# Side chain by side chain: a minibinder against a DUF1801 protein

A histidine on a surface loop sat in the middle of this binding site, with tyrosine and phenylalanine rings on one side and a pair of serines on the other. It belonged to the target, a DUF1801 domain-containing protein from Actinomycetota. The starting design, a 64-residue minibinder, laid its third helix across the site, with support from its second helix and the connecting loop. All structures and binding effects described here were computed, not measured.

Target sequence: MSSKQVTAHLAKLPQPQKSTLQELRKSILEVIPEAEEVISYGFPGYRINGKIICGFDAFKNHCSFFPHSSLVIPELEKELLNYKTSKGALQFAVDKPLPKSLVRKLIKTRMRLLAETK

Starting binder sequence: SNLSPEARFRRLIRQYYREGYTRVARAAEAFYRSAKSSGLSPEELDDLIESIIIIVRLMVEDAQ

Modelled complex:
């Protein structure tokens, strides 16, 4: 239930997914250094004050970022035009890390919506 | 009438147990229990459950 578990999860991934998601992990922690790293659904997640903010994993043919909300991705439709998306998953190529600026927008949008929802 | 996100989640999990995706189903249930106890509003919880349904389906699709 810690950064050690996330490190172990990433260590088992094939390349290039491993490197791509190691970069995503770095970007997430730069945006929310206070977050607790956990394993959720068997993959990495990030919690603040008991609430899940985001997560990610690798699949056979893509990597996915999970904002853990069906509202975040639709709000960022223009920024995400070049990606495959659903309301709950942002897919990206196994060898093409998400830009840090985009990761920041995804996380900040999630956190803003949590602060606004009662 | 339409089922709530929670009802749709429970139905999906029962289906996946029947289909043999036990590891995925157990992990999803554990997360759901954690989410229910996390202090989310009903609206926030429904939104999170919608995203969990999507993730669980991706996990099952990848396992095939």
């Amino acid at each position: 239930m810690s950064s050690k578990q996330v490190t172990a999860h990433l260590a088992k991934l094939p390349q290039p997914q491993k490197s791509t998601l190691q970069e995503l992990r770095k970007s997430i922690l730069e945006v929310i250094p206070e977050a607790e790293e956990v394993i959720s659904y068997g993959f990495p997640g990030y919690r603040i004050n008991g609430k899940i903010i985001c997560g990610f994993d690798a699949f056979k043919n893509h990597c996915s970022f999970f904002p853990h909300s069906s509202l975040v991705i639709p709000e960022l439709e223009k920024e995400l035009l070049n990606y495959k998306t659903s309301k709950g998953a942002l897919q990206f190529a196994v060898d093409k890390p998400l830009p840090k600026s985009l990761v920041r927008k995804l996380i900040k949008t999630r956190m803003r919506l949590l602060a606004e929802t009662k | 009438s339409n089922l709530s996100p929670e009802a749709r989640f429970r139905r999906l999990i029962r289906q996946y147990y029947r289909e043999g995706y036990t590891r995925v189903a157990r992990a999803a249930e554990a997360f759901y229990r954690s989410a229910k106890s996390s202090g989310l509003s009903p609206e926030e919880l429904d939104d999170l459950i919608e995203s969990i349904i999507i993730i669980v389906r991706l996990m099952v699709e990848d396992a095939q």

Each trial made an edit to the binder and was compared with the parent sequence, meaning the best design up to that point.

## Trial 1: S38N

The binder's Ser38, in helix 2, only grazed the target's Gly50 and Lys51. Changing it to asparagine left predicted binding about the same. The longer side chain rested against Gly50 and hydrogen-bonded to its backbone, but such a bond may do little more than replace one with water. The edit was not kept.

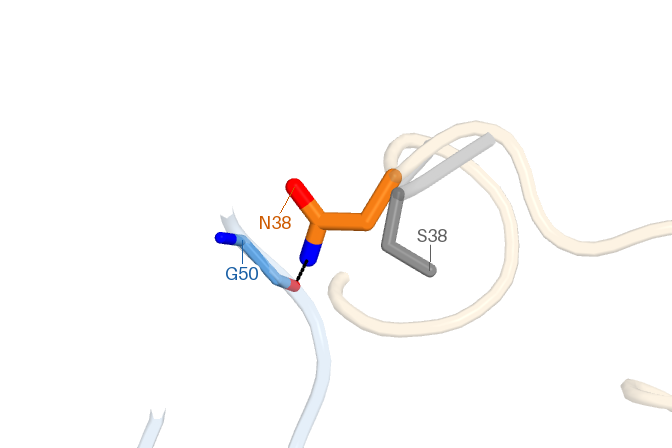
S38N beside the target's Gly50, with the old side chain in gray, the new one in orange and the target in blue. Only one of the repeated predictions is pictured each time, with dashes for its possible hydrogen bonds; the text goes by what most predictions agree on, which may be fewer bonds.

## Trial 2: I54N

In helix 3, the binder's Ile54 lay against the target's Lys87 and Gly88. Predicted affinity rose with asparagine in its place, and I54N entered the parent sequence. Asn54 kept both neighbors and added the target's Ser86, while the binder's Glu50 and Leu58 picked up the target's Ser70 and His62, respectively. A polar amide probably suited this polar loop better than a branched hydrocarbon did.

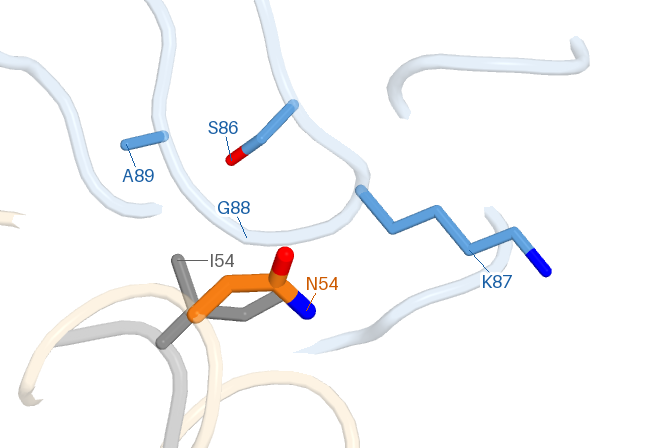
I54N with the target's Ser86, Lys87, Gly88 and Ala89.

## Trial 3: L48M

Leu48 of the binder's third helix nestled against the target's Ile52 and His68. Methionine here was computed to be unfavorable. It touched the same residues, but the binder's Ala27 lost the target's Tyr41, and its Asn54 lost the target's Ser86. The more flexible side chain may have seated the helices less precisely, and leucine stayed.

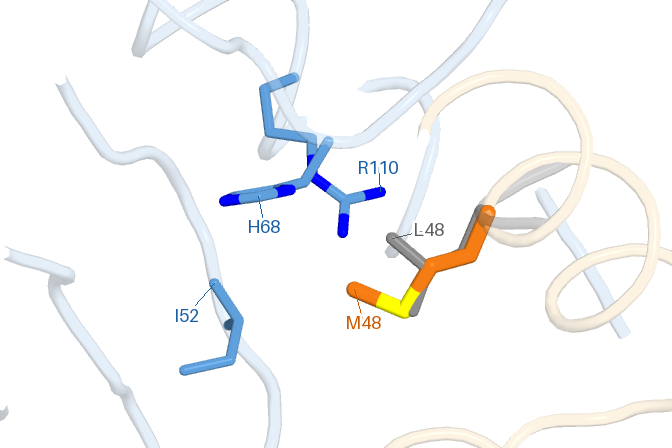
L48M with the target's Ile52, His68 and Arg110.

## Trial 4: L58K

Farther along helix 3, the binder's Leu58 leaned on the rings of the target's Phe59 and His62. Lysine brought a large predicted loss and was dropped. The variant could not be placed reliably on the target, so its contacts were unknown. A likely explanation was the cost of pulling a charged group out of water and into an aromatic patch.

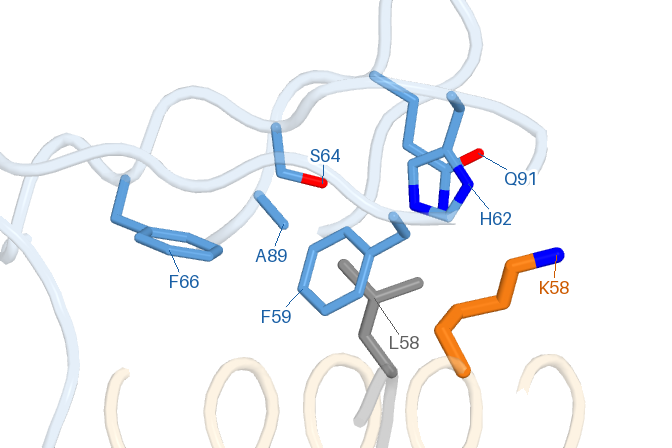
L58K with nearby target residues, including Phe59, His62 and Phe66.

## Trial 5: S51A

The binder's Ser51, midway along helix 3, touched the target's His68 and Ser69 and hydrogen-bonded to the Ser69 backbone. With alanine, predicted binding was much weaker, so serine remained. No dependable model of the complex emerged. Alanine favors helices and differs from serine only by lacking the hydroxyl, which suggested that this group's hydrogen bond was an important anchor.

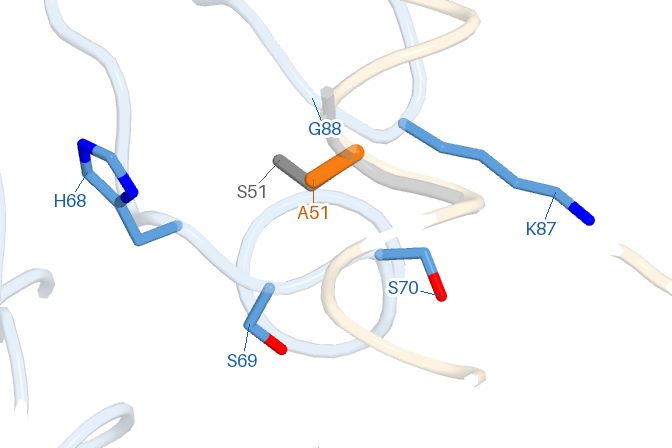
S51A with the target's His68, Ser69, Ser70, Lys87 and Gly88.

## Trial 6: M59L

Met59, late in the binder's third helix, rested on the target's Phe59. Predicted affinity fell when it became leucine, and the edit was set aside. Leu59 still met the same ring, so the contacts did not explain the difference. Perhaps methionine's slender, unbranched chain adapted more easily to the available space.

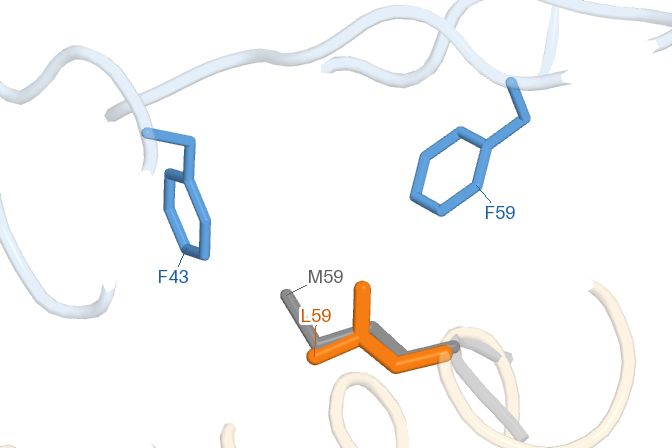
M59L with the target's Phe43 and Phe59.

## Trial 7: E44D

Near the start of helix 3, the binder's Glu44 formed a salt bridge with the target's Lys51 and lay along its Leu114, Thr117 and Lys118. Shortening it to aspartate was predicted to be severely damaging, and glutamate was retained. The variant's binding geometry was too uncertain to interpret. With the same charge but one methylene fewer, aspartate plausibly lacked the reach to make both the salt bridge and the packing contacts.

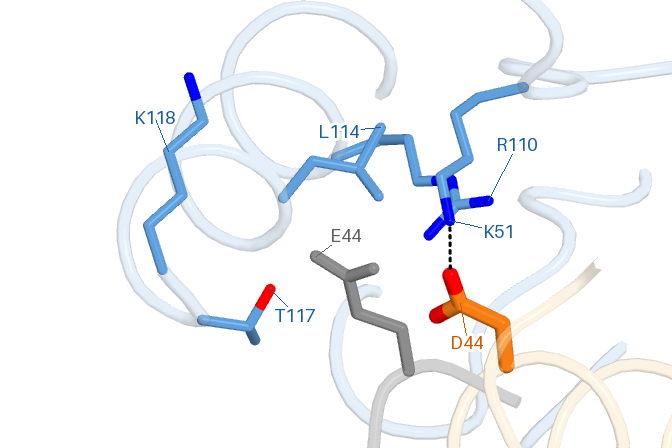
E44D with the target's Lys51, Arg110, Leu114, Thr117 and Lys118.

## Trial 8: F31Y

From helix 2, the binder's Phe31 met the target's Phe43 and His68. Tyrosine was computed to be highly unfavorable and was not adopted. Tyr31 hydrogen-bonded to His68 and touched the target's Tyr41 instead of Phe43. Meanwhile, the binder's Ala27 lost Tyr41, and its Ser51 lost the bond to the target's Ser69 backbone. Accommodating the extra hydroxyl may have cost a more valuable hydrogen bond than it supplied, in keeping with S51A.

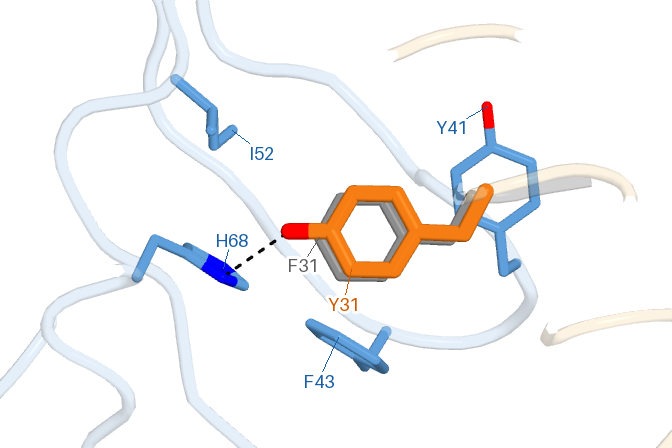
F31Y with the target's Tyr41, Phe43, Ile52 and His68.

## Trial 9: D62A

At the far end of helix 3, the binder's Asp62 touched the target's Phe59 and shared hydrogen bonds with its Lys60. The switch to alanine gave a predicted loss, leaving the parent sequence unchanged. Ala62 still reached Phe59, but the bonds to Lys60 disappeared, as did the contact between the binder's Asn54 and the target's Ser86. Aspartate probably helped fasten this end of the helix.

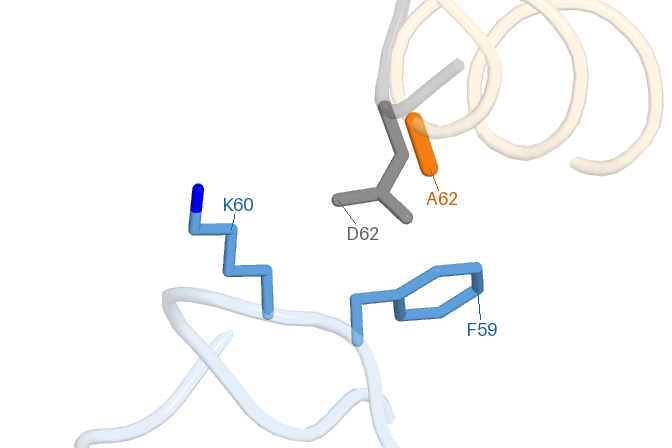
D62A with the target's Phe59 and Lys60.

## Trial 10: S34E

The binder's Ser34, in helix 2, had no consistent contact with the target. Predicted binding was stronger with glutamate, and S34E joined I54N in the parent sequence. Glu34 lay against the target's Ser40 and Tyr41, hydrogen-bonding to Ser40 and to the Tyr41 backbone.

Other contacts shifted too. The binder's Ala35 took over from Ala27 against Tyr41, while its Leu48 and Met59 eased away from the target's Ile52 and Phe59, respectively. Glutamate apparently spanned a gap that serine could not, and its new bonds seemed to outweigh the lost packing.

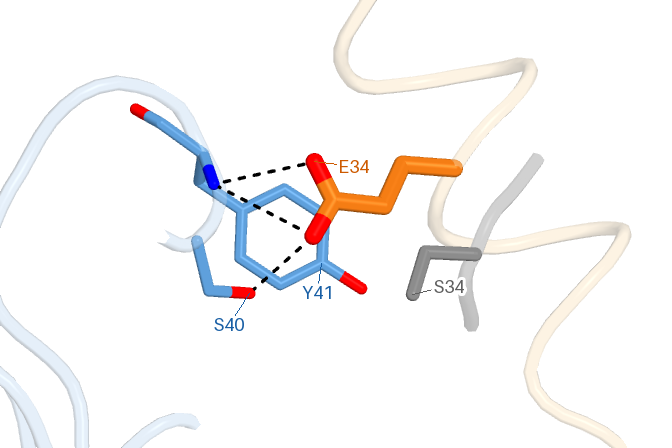
S34E with the target's Ser40 and Tyr41.

## Trial 11: S51M

The binder's Ser51 still sat against the target's His68 and Ser69, bonded to the latter's backbone. On replacement with methionine, predicted affinity fell sharply, and the edit was discarded. Met51 reached the target's Tyr41, Phe43, Phe66 and His68, but gave up the hydrogen bond. Although some packing appeared elsewhere, the binder's Leu40, Glu43 and Glu44 parted from the target's Lys51, Thr117 and Leu114, respectively. As with alanine, the missing hydroxyl was a likely cause, here perhaps compounded by bulk that displaced the helix.

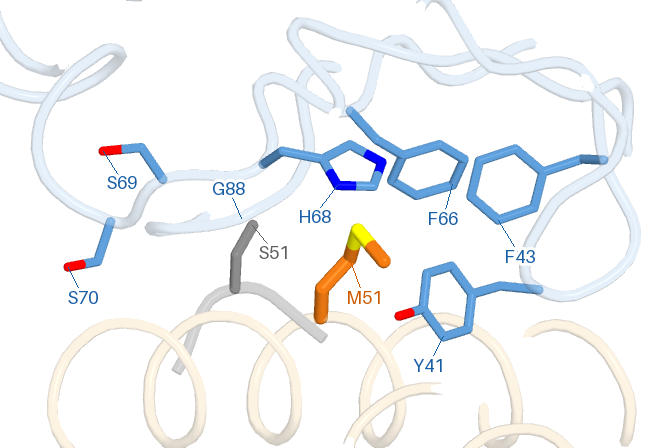
S51M with nearby target residues, including Tyr41, Phe43, Phe66, His68 and Ser69.

## Trial 12: A27R

Ala27, in the binder's second helix, no longer made any lasting contact with the target. Arginine was predicted to be tolerated, with no clear gain, so alanine stayed. Arg27 merely brushed the target's Tyr41 and Gly42 and presumably remained mostly in water at the rim of the interface.

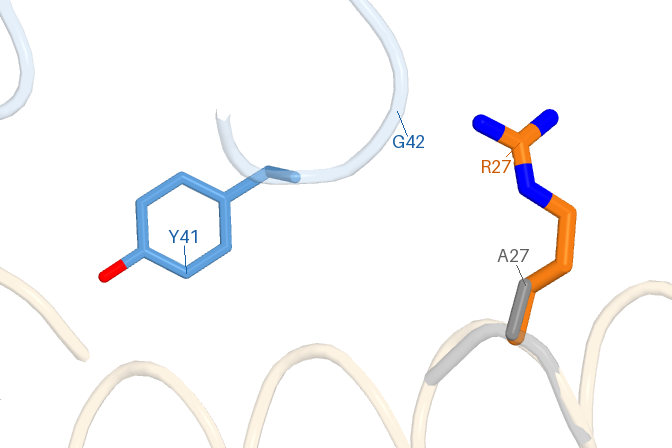
A27R with the target's Tyr41 and Gly42.

## Trial 13: M59F

By now, the binder's Met59 made only glancing contact with the target's Phe59. Substituting phenylalanine weakened predicted binding, and methionine was kept. The new ring pressed against the target's Phe43, Asp57 and Phe59. Among other shifts, the binder's Phe31 regained the target's His68, while its Glu34 and Ala35 lost packing against the target's Ser40 and Tyr41. Taken with M59L, this hinted that a flexible, unbranched chain fitted here better than a wider one.

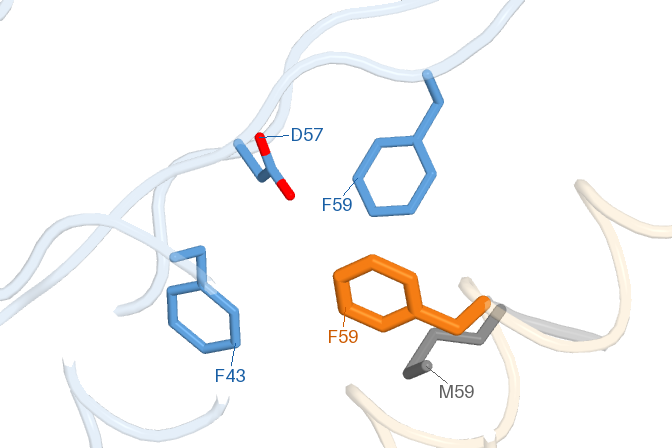
M59F with the target's Phe43, Asp57 and Phe59.

## Trial 14: D47V

Asp47, in the binder's third helix, hydrogen-bonded to the target's Ser69 and Ser70, including the Ser70 backbone, and touched its Leu71. Valine produced a steep predicted loss and went no further. The variant had no trustworthy bound arrangement to inspect. Valine's side chain cannot accept hydrogen bonds, so it probably left the loop's donors without a partner.

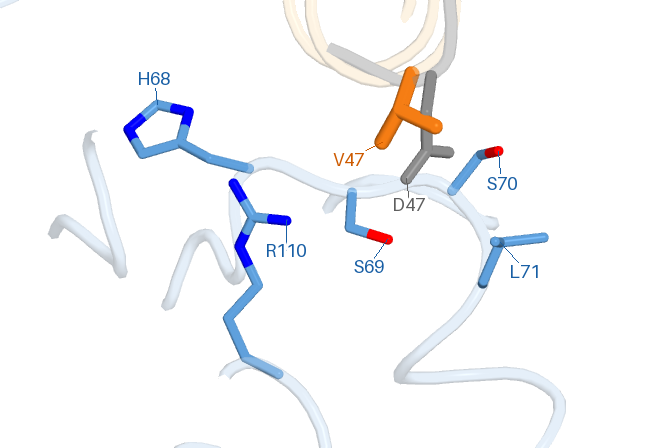
D47V, overlaid on the parent sequence's pose, with the target's His68, Ser69, Ser70, Leu71 and Arg110.

## Trial 15: E34F

The binder's Glu34 held the target's Ser40 and Tyr41 through both packing and hydrogen bonds. Phenylalanine at this position was predicted to be damaging, so glutamate remained. The ring covered the target's Ser40, Tyr41, Arg47 and Ile52 but made no hydrogen bonds, and the binder's Ala35 and its own Ile52 both lost Tyr41. With serine apparently too short and phenylalanine nonpolar, the position seemed to reward length combined with a hydrogen-bond acceptor.

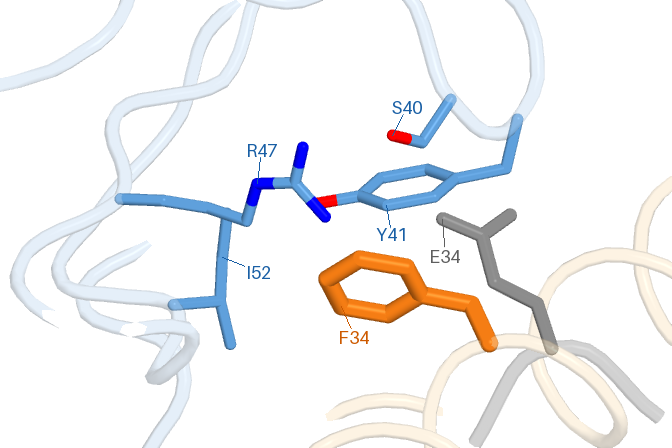
E34F with the target's Ser40, Tyr41, Arg47 and Ile52.

## Trial 16: S41T

In the loop between helices 2 and 3, the binder's Ser41 hydrogen-bonded to the backbone of the target's Lys118. Predicted affinity was essentially unchanged with threonine, and the edit was not carried forward. Thr41 made no persistent target contact, and the binder's Glu43 lost the target's Thr117, while the backbone of its Asp62 gained a bond to the target's Lys60. Either the peripheral contacts mattered little or the changes offset each other.

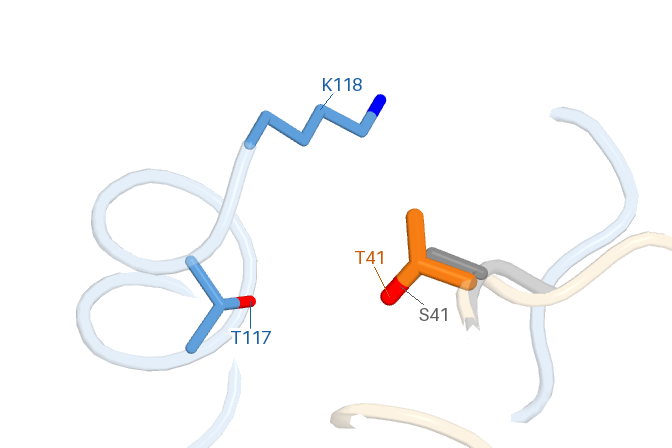
S41T with the target's Thr117 and Lys118.

## What this target wants from a binder

The best design was the one from trial 10, carrying S34E+I54N. Its predicted binding was much stronger than that of the starting design, and its interface was modelled with confidence.

Final binder sequence: SNLSPEARFRRLIRQYYREGYTRVARAAEAFYREAKSSGLSPEELDDLIESIINIVRLMVEDAQ

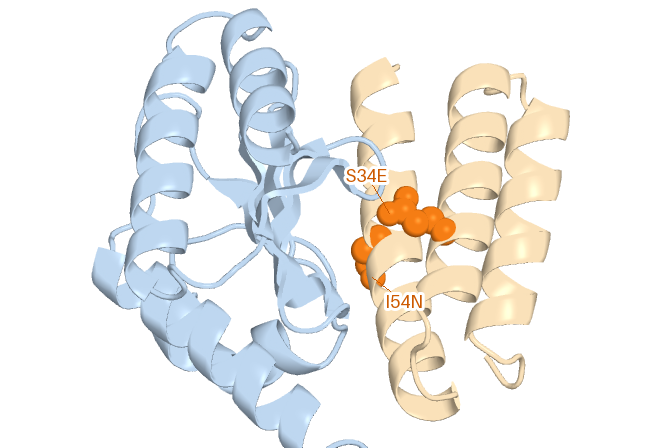
The whole final complex, with the target in pale blue, the binder in pale orange and the side chains changed by S34E+I54N as orange spheres.

The predictions favored precisely sized polar side chains facing the target's loops. On the binder, that meant Asp47 and a small, hydroxyl-bearing Ser51 for the serines next to the target's His68, plus Glu44 long enough to reach the target's Lys51. The binder's Glu34, Asn54 and Asp62 were likewise preferred beside the target's Tyr41, Gly88 and Lys60, respectively.

Against the target's aromatic rings, the predictions favored nonpolar binder residues: Phe31 without an added hydroxyl, Leu48, an uncharged Leu58 and a flexible Met59 at the edge. The binder's Ile55 also lay on these rings but was never varied. Its positions 27, 38 and 41 accepted the substitutions tried with little predicted effect.

The computed results argued against removing or shortening the polar anchors, putting lysine into the aromatic patch, and trading hydrogen bonds for hydrophobic bulk. At binder positions 34, 51 and 59, larger side chains touched more of the target, yet predicted binding was weaker.